User: How can a small protein grip a helical surface where nonpolar side chains, which favor burial, lie among amides and charged groups, which need polar partners? The target is the flagellar biosynthesis regulator FlaF from Fodinicurvata, and the binder is a 67-residue minibinder.

Target sequence: MMMQNQSAVAAYAMAGEAVRTDRSRERDAVARVTRMLKEARESGDRVETAKAVATQYRLWSMFFTDLSVPGNSLPEQLRKQLTTISAVVLQNADYKPGEEVDFEFHINVNEAIMEGLQGG

Starting binder: DEYIIKSPKTSRLLAKNPPNISTEDLKFLLAIEGVKPPEGKDPELVAYKDPKTGKEMAKVRFVPKKN

Predicted starting complex, target first:
Amino acid sequence: MMMQNQSAVAAYAMAGEAVRTDRSRERDAVARVTRMLKEARESGDRVETAKAVATQYRLWSMFFTDLSVPGNSLPEQLRKQLTTISAVVLQNADYKPGEEVDFEFHINVNEAIMEGLQGG
Amino acid sequence: DEYIIKSPKTSRLLAKNPPNISTEDLKFLLAIEGVKPPEGKDPELVAYKDPKTGKEMAKVRFVPKKN
């Protein structure tokens, strides 16, 4: 039982080098969603807004799932912080029909994450 | 010296899970809302009951840095 967790951790550590190139892809994905959000805010179009928010939800659902996989190569403290932030973003992206969208929240969090993914 | 979290969705979520929120996480969440802790103070999560709805909510109290 515990041996399976150790094996998964080792497999993830071996994959960590490939994940470095995936951070650029993750940043690009965040940038695309952020652009969708900004364009929807500017246009005021309800269909564009719904599309942008659904895409934000899917993006952060993927982040939350990836952070939960055993053997994640990220430093433990960073992983815990991103897990907490993902939960907050997902809660804020779960809009009911007719609710007003908080564009500034989502744009601000995405931009902060893009800065961290850039590696400085 | 406190801050009421702007997003009701965030406030209710944090009220459910306050023990797992670090000071650095709170600073990040406050920065998203455009809020900076006062000089020499750190944010602390505080639960309260919303008098309008009776639901447990969260707010931020700013406390002097100890360490």

Expert: Every structure and judgment of binding here comes from computation, not experiment. Each mutant is compared with the parent sequence, meaning the best design so far. Replacements are always in the binder, and residues numbered above 67 always belong to the target.

User: What does F28M do?

Expert: It is predicted to bind far worse. F28, in the binder's second helix, rests against target I85, V109 and A112, whereas the mutant has no reliable placement. A flexible methionine probably fills this nonpolar patch less well than a ring.

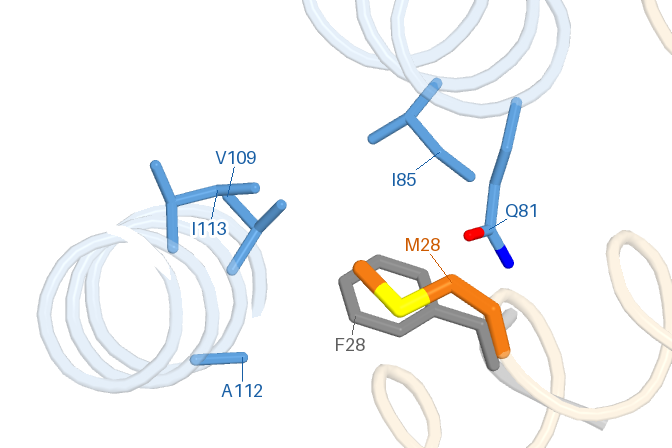
F28M overlaid on the parent pose near target I85, V109 and A112, with the old side chain gray, the new orange and target residues blue. Each close-up shows one of several predicted models, with close polar atoms joined by dashes; a bond that most other predictions lack is treated as absent in the text.

User: What about L13F+E24Y?

Expert: It scores far above the start and becomes the parent sequence. In the first helix, F13 keeps leucine's contacts with A87 and V88 but not Q91. In the second, Y24 packs against Q81, which glutamate only grazes. D25 loses its hydrogen bond and packing with Q81, while I32 gains packing against N108. Neither replacement can be credited alone.

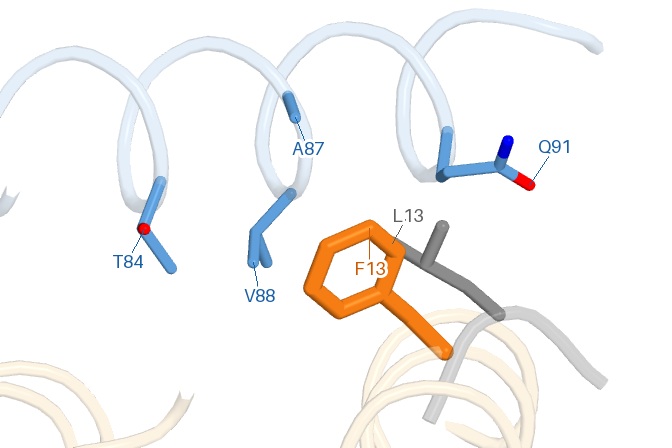
L13F beside target A87, V88 and Q91.

User: And K9Y+D25S?

Expert: This mutant scores far below the parent, with no dependable pose. Binder K9 lies against Q91, N92 and Y95, hydrogen-bonds to the D94 backbone and forms a salt bridge with E99; D25 touches T84. Losing lysine's charge is one plausible cause.

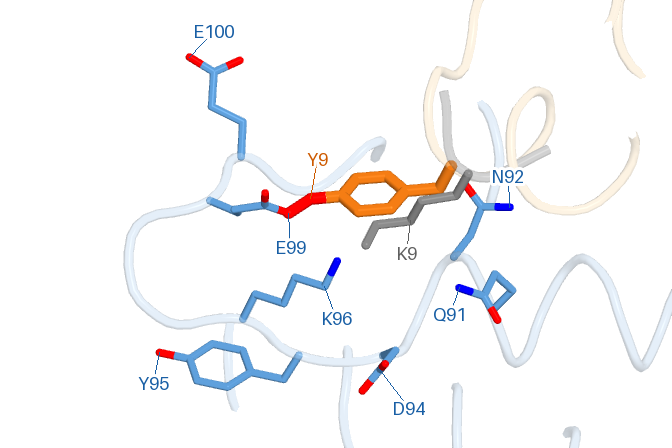
K9Y near target Q91, N92, D94, Y95 and E99.

User: How does D25L+I32F fare?

Expert: It is predicted to be very damaging. Parent I32, in the second helix, fits against F105, N108 and V109, and its backbone hydrogen-bonds to N108. The mutant's placement is uncertain; phenylalanine may be too bulky there, or leucine may suit T84 poorly.

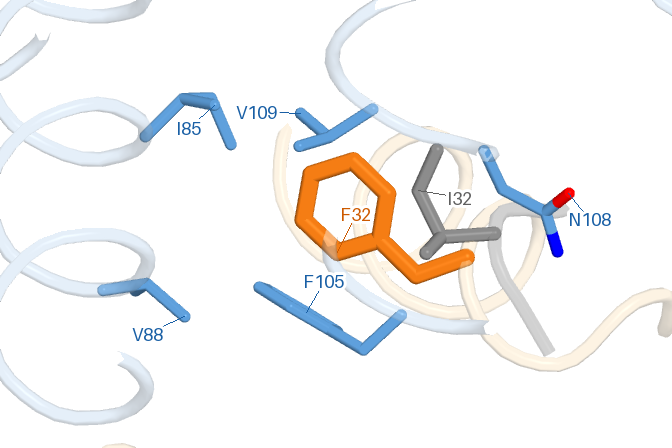
I32F overlaid on the parent pose near target F105, N108 and V109.

User: What happens with K9S+D25Y?

Expert: Predicted binding is much worse, and no clear pose emerges. Serine lacks lysine's reach and charge for pairing with E99, though tyrosine near T84 could also contribute.

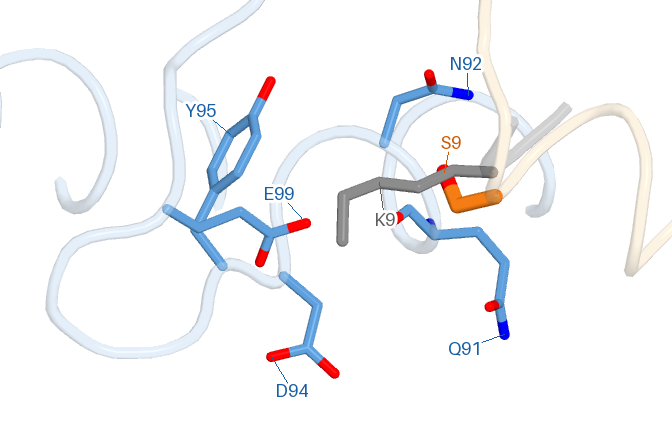
K9S overlaid on the parent pose near target D94, Y95 and E99.

User: And S7E+F28M?

Expert: It scores far below the parent and cannot be placed reliably. It replaces a loop serine that hydrogen-bonds to N92, but since F28M is damaging alone, the effect of S7E remains unclear.

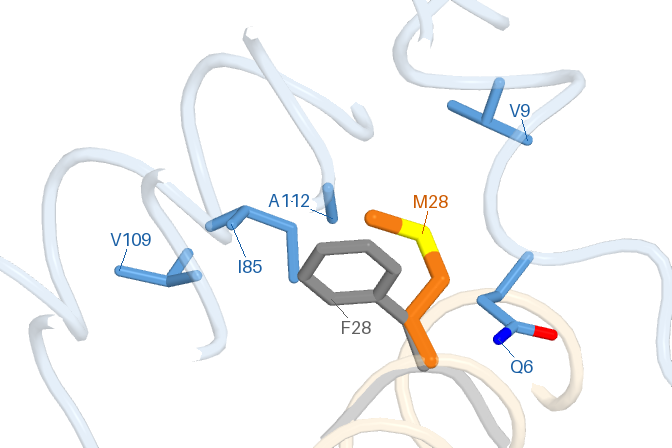
F28M overlaid on the parent pose near target I85, V109 and A112.

User: What does F13H+K27N do?

Expert: It is predicted to bind far worse. H13 still meets A87 and V88 and adds Q91, while position 27 has no stable target contact either way. A polar ring may be a poor match for alanine and valine.

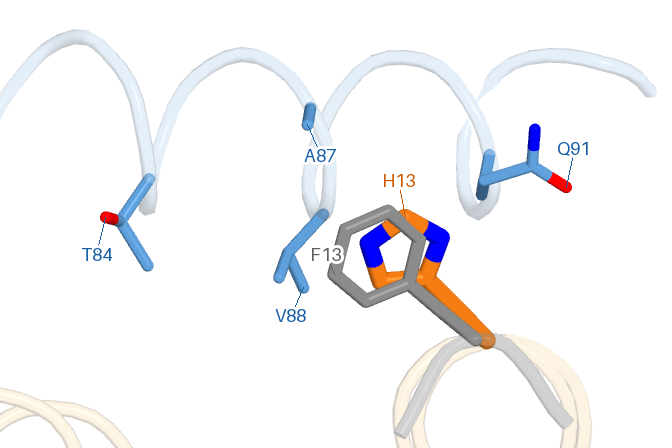
F13H beside target A87, V88 and Q91.

User: How about F13I+V35I?

Expert: It scores far below the parent, without a trustworthy pose. Binder V35 is a loop residue with no lasting target contact, so suspicion falls on exchanging the ring over A87 and V88 for a branched chain, though that change is not isolated.

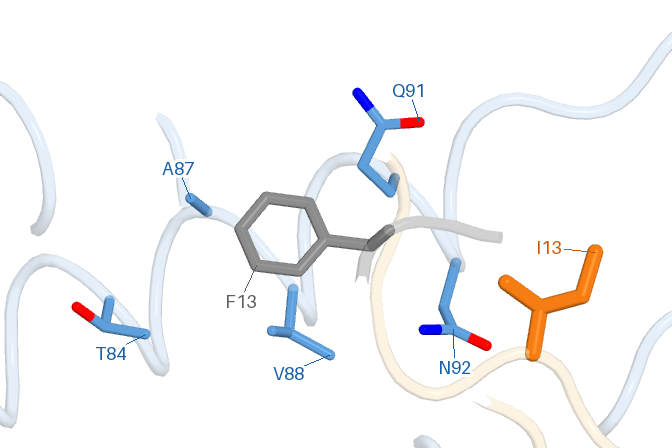
F13I overlaid on the parent pose near target A87 and V88.

User: And I32T?

Expert: It is predicted to be strongly damaging. T32 retains the backbone hydrogen bond to N108 and contact with V109, but stops packing against F105 and N108. The site appears to need isoleucine's nonpolar bulk as well as that bond.

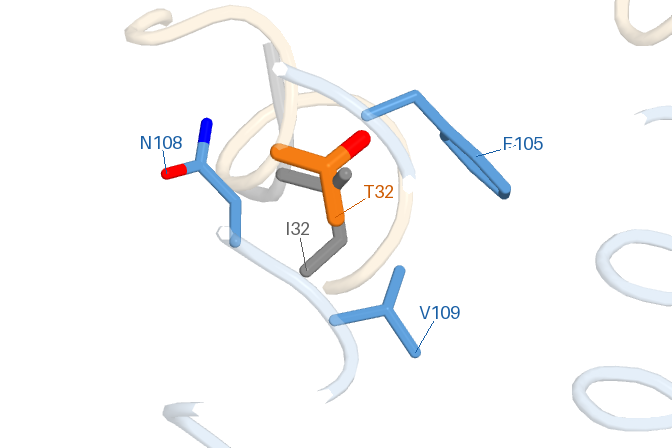
I32T beside target F105, N108 and V109.

User: What about A47P?

Expert: It is predicted to be advantageous and joins the parent sequence. Position 47, in the binder's first strand, has no steady target contact before or after, and Y24 loses its packing against Q81. The contacts do not explain the gain; proline might stiffen the fold.

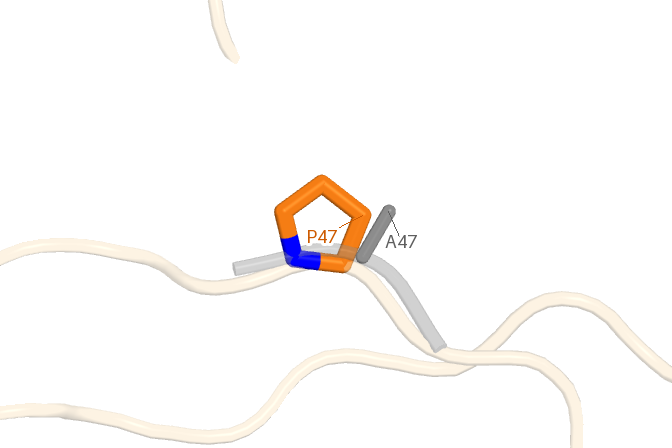
A47P, with no target residue close enough to draw.

User: How does S22P+A31V fare?

Expert: It scores far below the new parent. Loop residue 22 loses a faint contact with Q81, helical residue 31 still has no stable target contact, and D25 gains packing against Q81. These small shifts leave the drop unexplained.

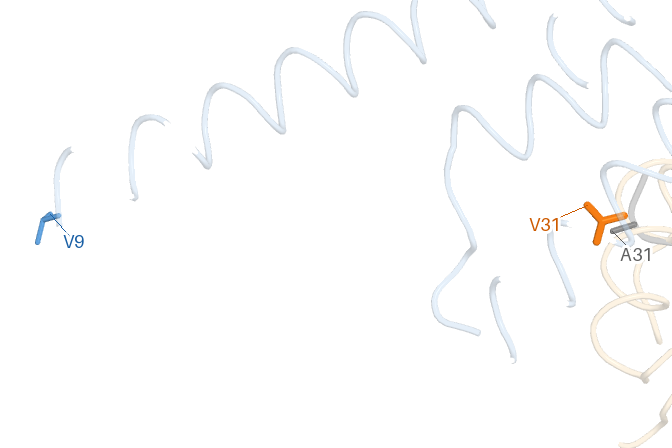
A31V near target V9.

User: And F13L+F28L?

Expert: It is predicted to bind much worse, with its placement unresolved. In this parent, F13 covers A87, V88 and Q91, while F28 covers I85, V109, A112 and I113. Leucine is also nonpolar, which suggests that size or shape matters at one or both positions.

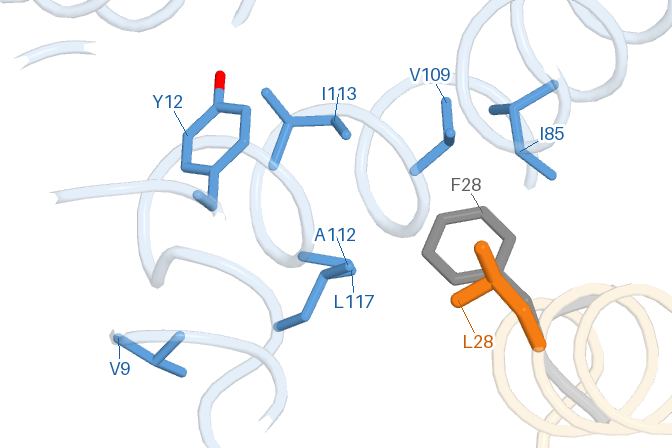
F28L near target I85, V109, A112 and I113.

User: What does I21V do?

Expert: It is predicted to be tolerated, scoring about level with the parent, which keeps I21. Either loop side chain only brushes T84, so the lost carbon probably contributes little.

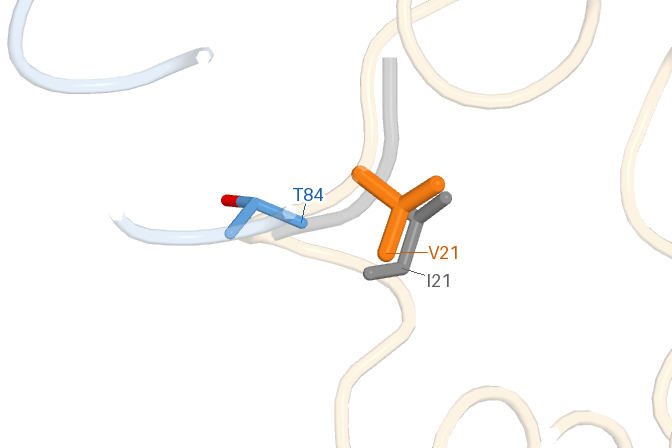
I21V near target T84.

User: What about T10F+D25V?

Expert: The pair is predicted to be very damaging and yields no credible pose. Binder T10, in the first helix, touches V88 and hydrogen-bonds to N92. Phenylalanine removes its hydroxyl and may crowd the site, although valine near T84 could share responsibility.

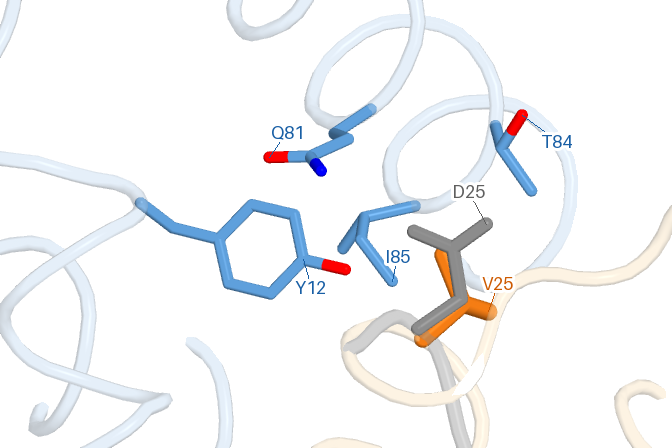
D25V overlaid on the parent pose near target Q81, T84 and I85.

User: And S22P+F28M?

Expert: It scores far below the parent. M28 keeps I85 and A112 but loses V109 and I113, supporting the idea that methionine underfills this patch. P22 loses serine's slight contact with Q81, while Y24 regains packing there. Proline's own effect is not separated.

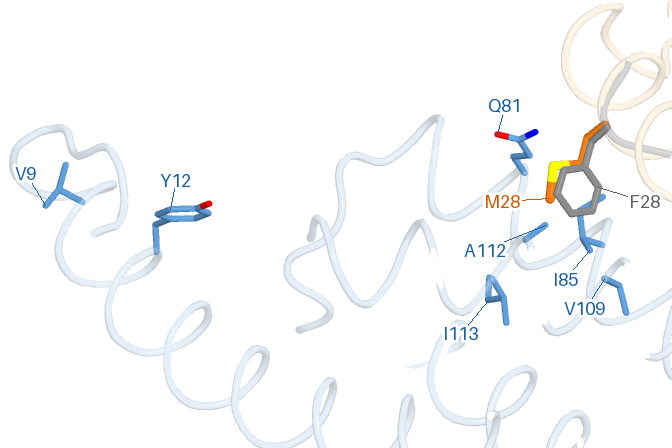
F28M beside target I85, V109, A112 and I113.

User: How does N20S+I21L fare?

Expert: It is predicted to bind far worse. Both parent loop residues graze T84; L21 still does, S20 does not, and D25 gains contact with Q81. The contacts offer no clear reason for so large a loss.

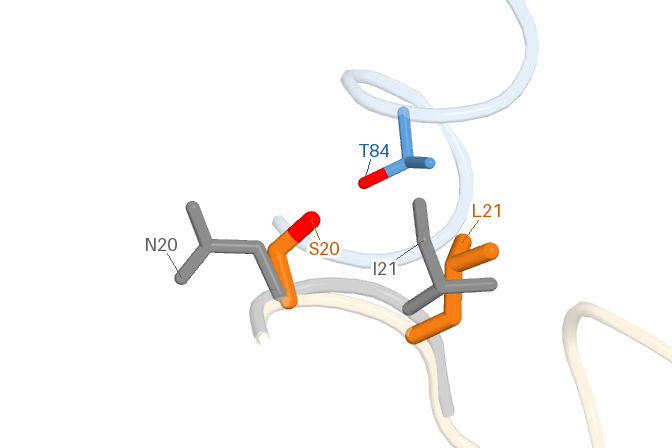
N20S+I21L near target T84.

User: What happens with F28L+L29F?

Expert: It scores far below the parent, and its pose is uncertain. Binder L29 normally sits against I85 and V88, next to F28. The swap preserves composition, so where the ring sits appears to matter.

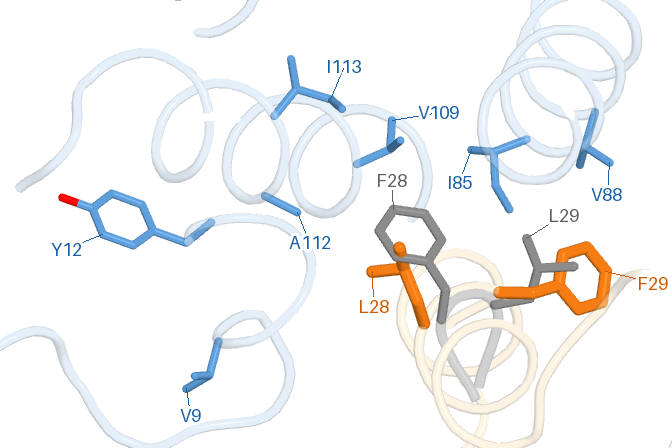
F28L+L29F near target I85, V88, V109 and A112.

User: And Y24E+K66S?

Expert: It is predicted to bind better and becomes the parent sequence. Y24 only skims Q81, whereas the restored E24 makes a backbone hydrogen bond to it. Loop position 66 has no steady target contact in either form. Both replacements make the binder's charge more negative, but their contributions cannot be separated.

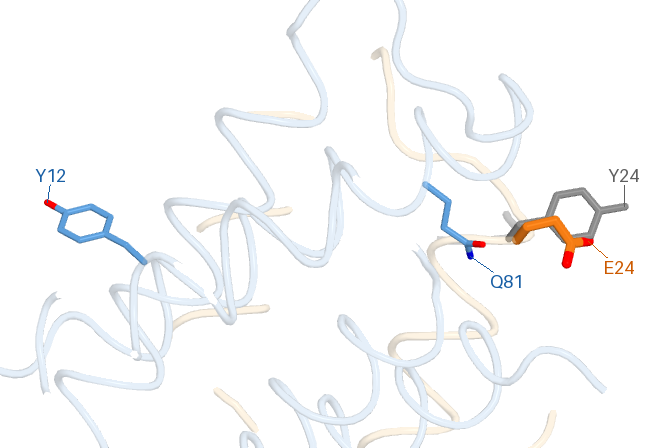
Y24E near target Y12 and Q81.

User: What does F13M do?

Expert: It is predicted to be strongly damaging. M13 keeps A87 and V88 and adds Q91, while E24 loses its backbone bond to Q81. A rigid nonpolar ring seems to suit this surface better than a flexible chain.

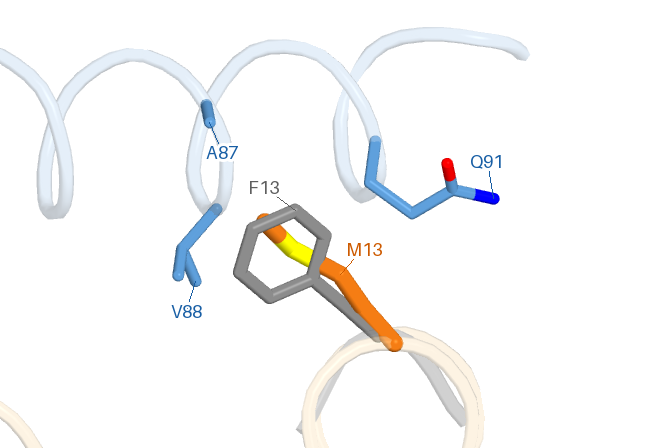
F13M beside target A87, V88 and Q91.

User: Which design is best overall?

Expert: The one carrying L13F+A47P+K66S, which is predicted to bind far better than the start and has a confidently modelled interface.

Final binder: DEYIIKSPKTSRFLAKNPPNISTEDLKFLLAIEGVKPPEGKDPELVPYKDPKTGKEMAKVRFVPKSN

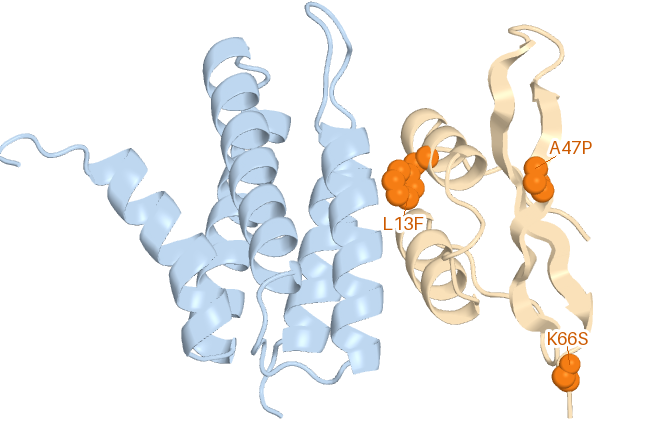
The final complex, with the target pale blue, the binder pale orange and side chains that differ from the start as orange spheres.

User: What does this target want from a binder?

Expert: The predictions favor a closely fitted nonpolar core: F13 over target A87 and V88, F28 against I85, V109 and A112, L29 against I85 and V88, and I32 against F105, N108 and V109. Single replacements support phenylalanine at 13 and 28 and isoleucine at 32.

At the polar edge, they favor small hydroxyl side chains at 7 and 10 for N92, and a long positive one at 9 for E99, with D25 kept beside T84, though this evidence comes from paired replacements. Away from the interface, they favor proline at 47.

They disfavor methionine in place of either ring, threonine at 32, and swapping residues 28 and 29. Touching additional target residues does not by itself improve predicted binding; side-chain shape and polarity appear to matter more.